Shaping a small binder for an EVE domain-containing protein

How can a binder grip a surface where charged, polar and oily groups lie side by side? This site, on an EVE domain-containing protein from Actinomycetes, mixes arginines and asparagines with hydrophobic side chains and glycine-bearing loops. Covering the oily parts can favor binding, but polar groups cut off from water need new partners.

The target sequence is: MPAVLTTYNAVTNDAQANLRWGIRKGRWGLPRLPINSDTGTNFSWHILGTKAKGLPHGPRAQRDIWVTGNIDLHLFKVTTPLQKYDEPFWPDEVAAGKVIYPYRFDIELVSQAAQIPTAFDDPIPERLSNGIRVGATGGPSIVSVSETQLEDLLAFMRRNNQ

The starting binder, a helical protein of 85 residues, is: MSDSEPNVETVEEAVELLKAALEELEKPDADTSDAEEVMRFVADVFEKLGGAGEFMRDTAEDLGDGEVKVQFVIDYLRAIIDAMQ

Predicted complex (target, then binder):
């Protein structure tokens, strides 16, 4: 069954610049290992949810992804295993002169969809929508899906392109 | 004869505790204190594994204070349990 890394970022100036940089350079990075992974873990896909912060503080603001609003989705094909790096790469890392996202993998953007309701009723597989919600909260964010569920996601994103 | 304690077993034990907490919360007259305690413990386990536990810990506090809907916590625990399967 294909493994999918599901993550969420609030949209900030730094996060948007980092996203553009990562797409252009073909690499993404995490500040911490997903708790259900190790260095060297393989996954075939990465789905990234993005949303402007609804509230200014901590985990109560993050509950917004569970209840209301829309998110943008980016789907990446992953081409390398998760590895640890010790050099700055993203604009915020270079500006700060330090590594913030040491756990990295190479990506190719396959599809994106804008303004998707957070409910993900149909045809988004429930496991993927749960993975994004869990990923937004720092929980286990590598989930396995069937080939049919992945095809359903791709068809959904194609219908909701941009 | 040496033993090593794999991290995967620790995560699986934490998930079983979350399943028990979820069952308790799903009862009509649920006492939230047991679920709050379990969630605080599992938040510590997530942090020991290198993850982030602050969301779960703060949600547990709000559950105990009545500052979050019990149904939100049910949905949250279900999503974690599903992701670990």

Every structure here is computed, and every gain or loss is an estimate, not a measurement. Each variant mutates the running best, initially the starting binder, and is ranked against it.

What happens with F72L, in the binder's fourth helix? Result: it ranks worse. Phe72 rests against the target's Arg63 and Trp66, whereas the leucine variant cannot be placed reliably. An aromatic ring can pair with both arginine and tryptophan, and leucine may be a poor substitute.

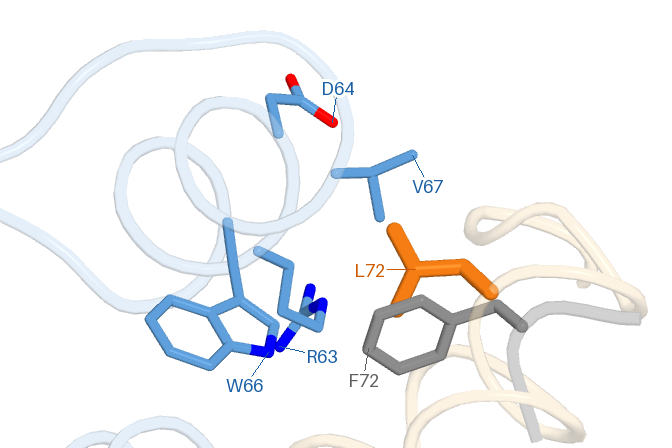
F72L near the target's Arg63, Trp66 and Val67, with the old side chain gray, the new one orange and target residues blue. Each close-up shows one of several predicted models, with close polar atoms joined by dashes; the text goes by what most predictions agree on, which may be fewer bonds.

How does D82Y, further along that helix, fare? Result: this variant also ranks worse. Asp82 forms a salt bridge with the target's Arg127 and a hydrogen bond with its Asn130. The new binding geometry is uncertain, but tyrosine removes the negative charge and adds bulk, either of which could matter.

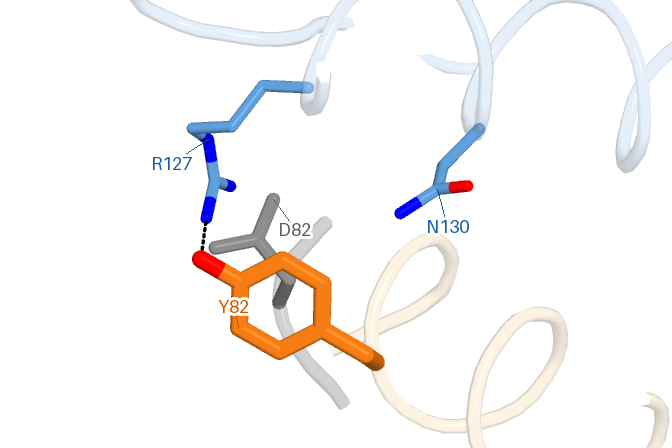
D82Y beside the target's Arg127 and Asn130.

What do M56A and D62Y do together in the third helix? Result: the pair ranks far better and becomes the running best. Neither methionine nor alanine at position 56 touches the target steadily. Position 62 trades salt bridges with the target's Arg60 and Arg63 for a tyrosine lying against its Pro59, a ring that suits aromatic partners.

The interface also shifts. The binder's Val11 now meets the target's Asn36 and Asp38, bonding to the latter through its backbone. The binder's Phe55 and Thr59 let go of the target's Arg63, and its Ile80 leaves the target's Pro140. Neither mutation can be credited alone, and both are carried forward.

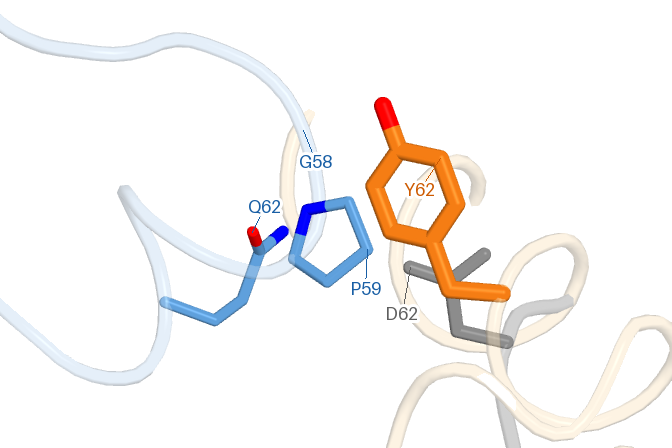
D62Y near the target's Pro59 and Gln62, with the old binder laid onto the new pose.

What is the effect of F46Q, in the second helix? Result: the design ranks far worse. Phe46 covers the target's Ile35, Val134 and Gly138, and with glutamine there is no dependable model of the complex. A polar amide probably suits this largely nonpolar patch poorly.

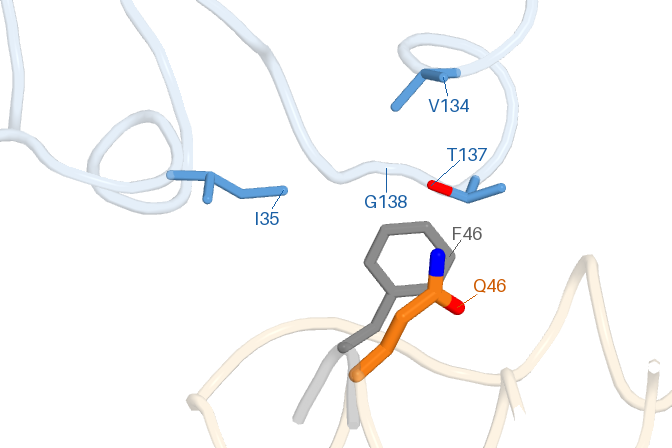
F46Q among the target's Ile35, Val134, Thr137 and Gly138.

And L49Y, a turn along the same helix? Result: it too ranks far worse. Leu49 only grazes the target's Ile35, and tyrosine finds no lasting partner. The binder's Val11 also loses the target's Asp38, and its Ala83 loses the target's Asn130, suggesting that the larger ring disturbs how the binder sits.

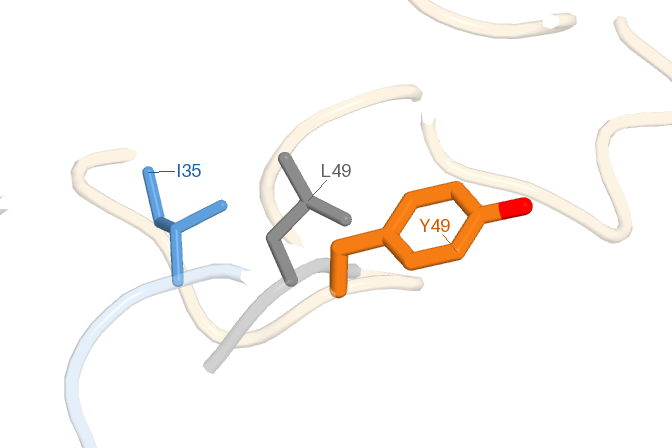
L49Y next to the target's Ile35.

What follows from combining E67Q, in a loop, with D82A? Result: the combination ranks far worse. Glu67 has no regular target partner, while Asp82 now hydrogen-bonds to the target's Asn130 and, through its backbone, to Arg127. Alanine cannot make a side-chain hydrogen bond, a plausible cost. However, the variant's placement is unreliable and both mutations remove a charge, so the cause stays open.

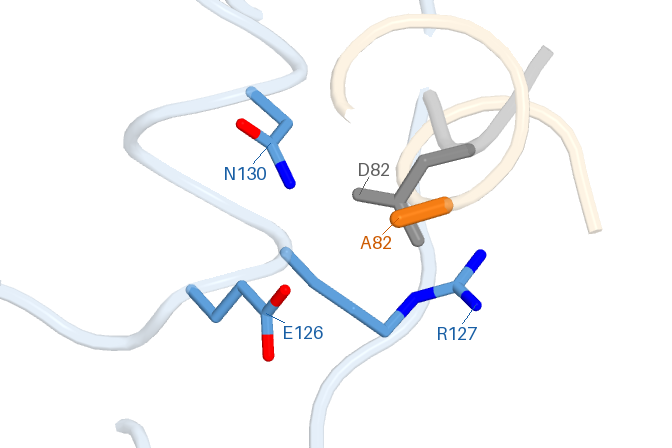
D82A near the target's Glu126, Arg127 and Asn130.

How about F55V in the third helix, with V68N in a loop? Result: together they rank worse. Val55 still touches the target's Gln62 and Thr137, as phenylalanine does, but has less surface to offer. Asn68 gives up valine's faint contact with the target's Pro59. The binder's Tyr62 leaves that proline too, although its Phe46 gains the target's Thr137. Either mutation could be responsible.

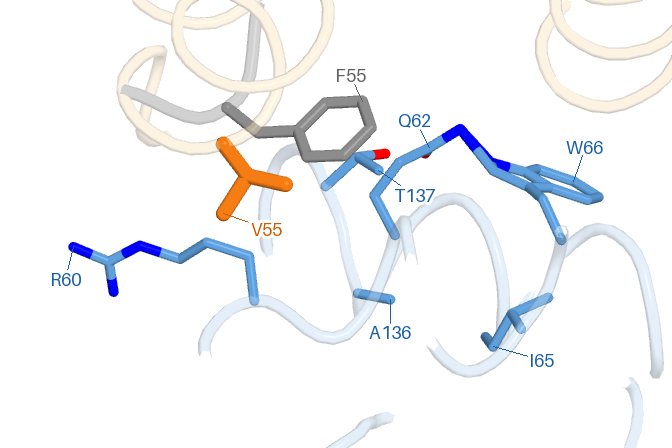
F55V among the target's Gln62, Trp66, Ala136 and Thr137.

What does F55M do on its own? Result: methionine ranks far worse. The phenylalanine's contacts with the target's Gln62 and Thr137 give way to a complex too uncertain to interpret. Both side chains are hydrophobic, so the ring's flat, rigid shape may be what counts.

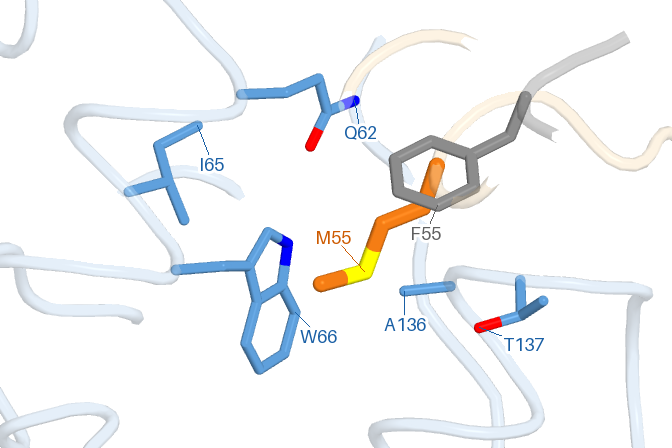
F55M near the target's Gln62, Trp66, Ala136 and Thr137.

Where do G51L, in a loop, and A83F, in the fourth helix, take the design? Result: it ranks far worse, with no trustworthy placement on the target. Gly51 brushes the target's Arg32, Ile35 and Gly138, and Ala83 sits against its Asn130. Both mutations add bulk close to the target, so crowding is conceivable at either position.

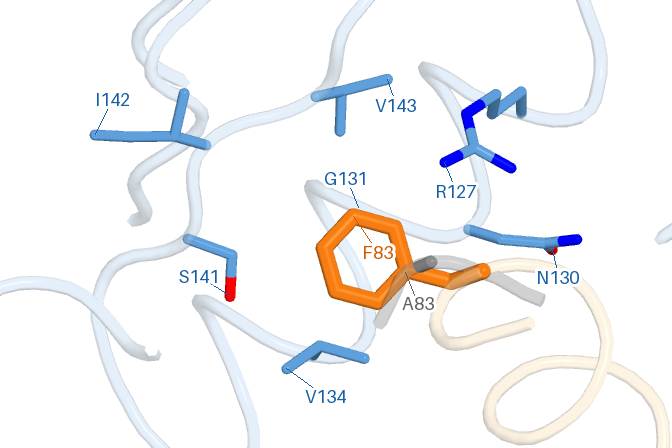
A83F near the target's Arg127, Asn130, Val134 and Val143.

How does position 72 respond to F72V? Result: valine ranks far worse. In the running best, Phe72 has no persistent target contact, and neither does its replacement. The only loss is between the binder's Met84 and the target's Ile35, which hardly explains so large a drop. The ring may support the binder's own fold.

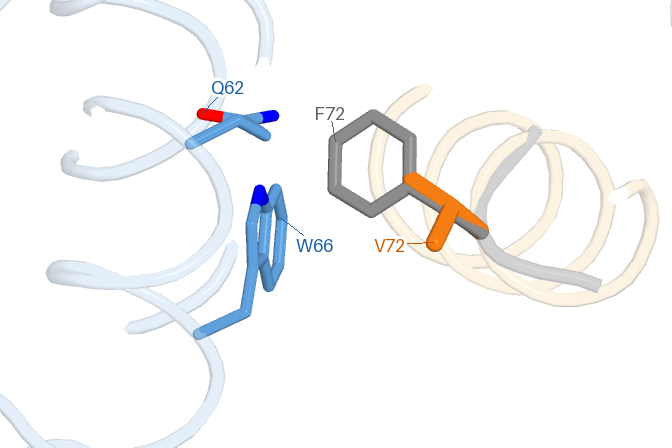
F72V near the target's Gln62 and Trp66.

What about F55L? Result: this variant ranks far worse. Leucine keeps the target's Thr137 but exchanges its Gln62 for Ala136. Every replacement tried here is nonpolar, yet none of those variants matches the phenylalanine design, again suggesting a preference for the ring.

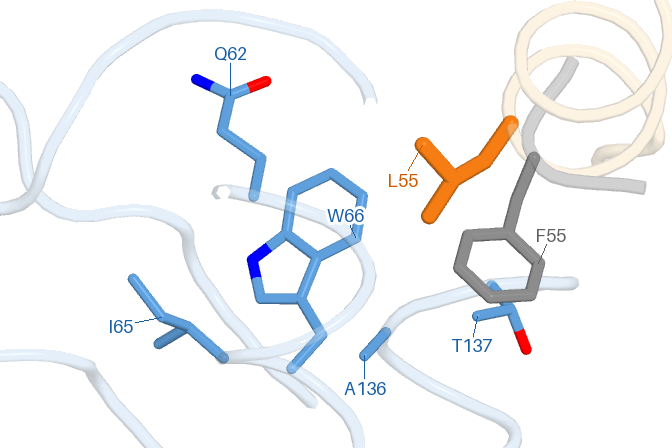
F55L near the target's Gln62, Trp66, Ala136 and Thr137.

What changes with D82S? Result: serine ranks worse. It preserves aspartate's contacts, including the hydrogen bond to the target's Asn130 and the backbone bond to its Arg127. Elsewhere, the binder's Phe55 regains the target's Arg63, while its Val11 no longer rests against the target's Asp38. The local contacts do not explain the drop, but every replacement tried at position 82 removes a negative charge, which may help near arginine.

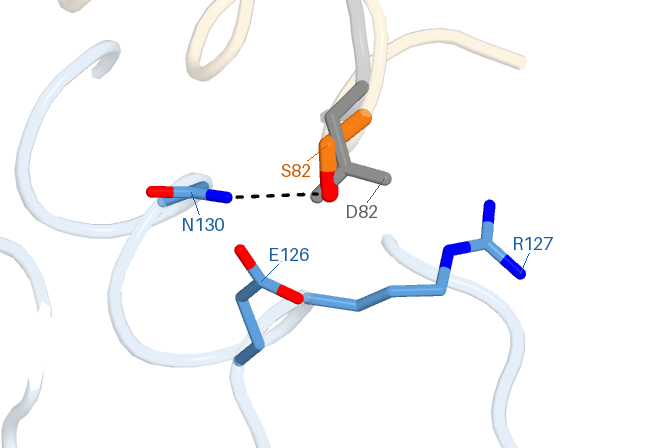
D82S beside the target's Glu126, Arg127 and Asn130.

How do F72M and M84H, both in the fourth helix, perform? Result: the pair ranks far worse and yields no reliable arrangement. Phe72 lacks a steady target partner, while Met84 touches the target's Ile35, where a more polar histidine may fit less well. Since other replacements of Phe72 cost rank by themselves, histidine cannot be singled out.

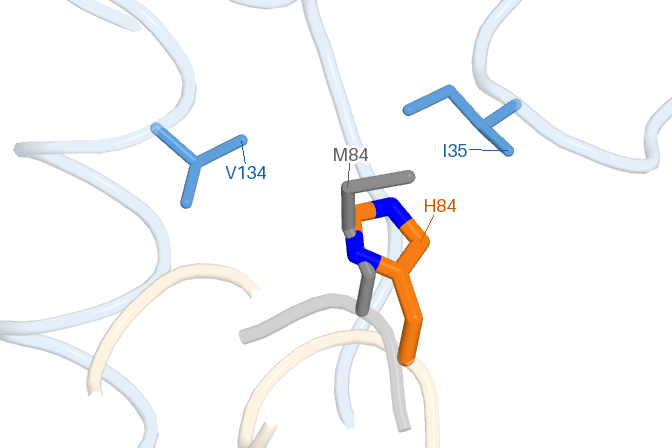
M84H near the target's Ile35 and Val134.

What comes of A52H, in the loop before the third helix? Result: it ranks better and is kept in the running best. Ala52 forms a hydrogen bond to the target's Gly138, backbone to backbone. Histidine retains it and also lies against the target's Thr137 and Gly138. Glycine leaves its backbone exposed, so a flat, polar ring can plausibly settle there. This apparently outweighs the lost packing between the binder's Val11 and the target's Asp38.

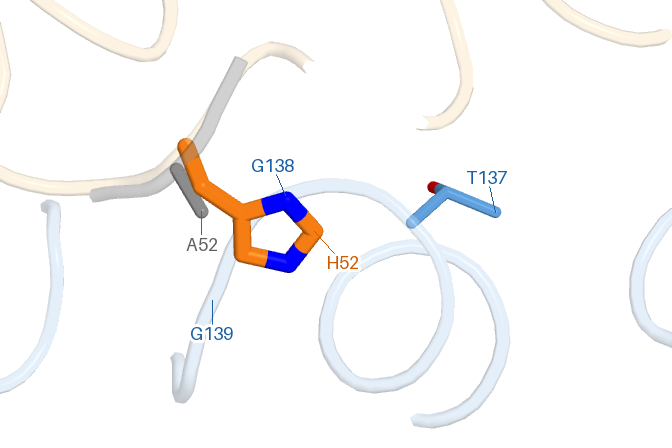
A52H beside the target's Thr137, Gly138 and Gly139.

What does V11S do in the first helix? Result: the variant ranks better and takes over as the running best. Like valine, serine touches the target's Asn36 and bonds through its backbone to Asp38. Its hydroxyl adds a hydrogen bond to that aspartate, the likely source of the gain, even though the binder's Phe46 loses the target's Val134.

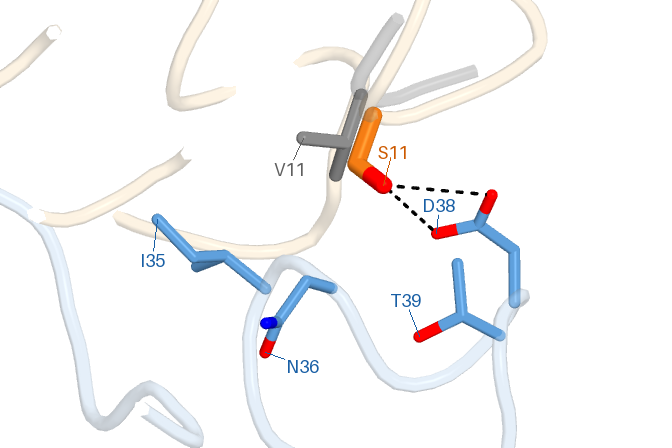
V11S near the target's Ile35, Asn36, Asp38 and Thr39.

This last variant is the overall best, carrying V11S, A52H, M56A and D62Y. It ranks far better than the start and has a confidently predicted interface, though whether it really binds is unknown.

Its sequence is: MSDSEPNVETSEEAVELLKAALEELEKPDADTSDAEEVMRFVADVFEKLGGHGEFARDTAEYLGDGEVKVQFVIDYLRAIIDAMQ

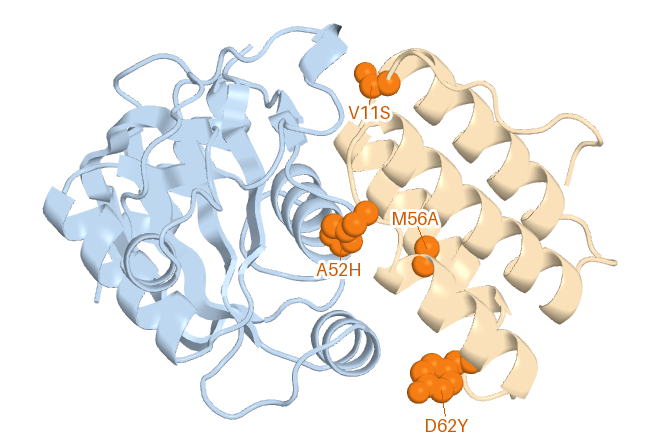
The final complex, with the target pale blue, the binder pale orange and side chains that differ from the start as orange spheres.

So what does this target want? The predictions favor hydrophobic cover for its Ile35 from the binder's Phe46, Leu49 and Met84. Along its stretch from Pro59 to Val67, they favor aromatic rings at binder positions 55, 62 and 72, all of which touch the target's Arg63 in the final model, as do the binder's Asp58 and Thr59. The evidence for Tyr62 comes only in company with Ala56.

At the polar spots, the predictions favor the binder's Ser11 facing the target's Asp38, its His52 against the target's Thr137 and Gly138, and its Asp82 beside the target's Arg127 and Asn130. They argue against glutamine at binder position 46, tyrosine at 49, losing the rings at 55 or 72, and neutralizing 82. Enlarging positions 51 and 83 together is also best avoided.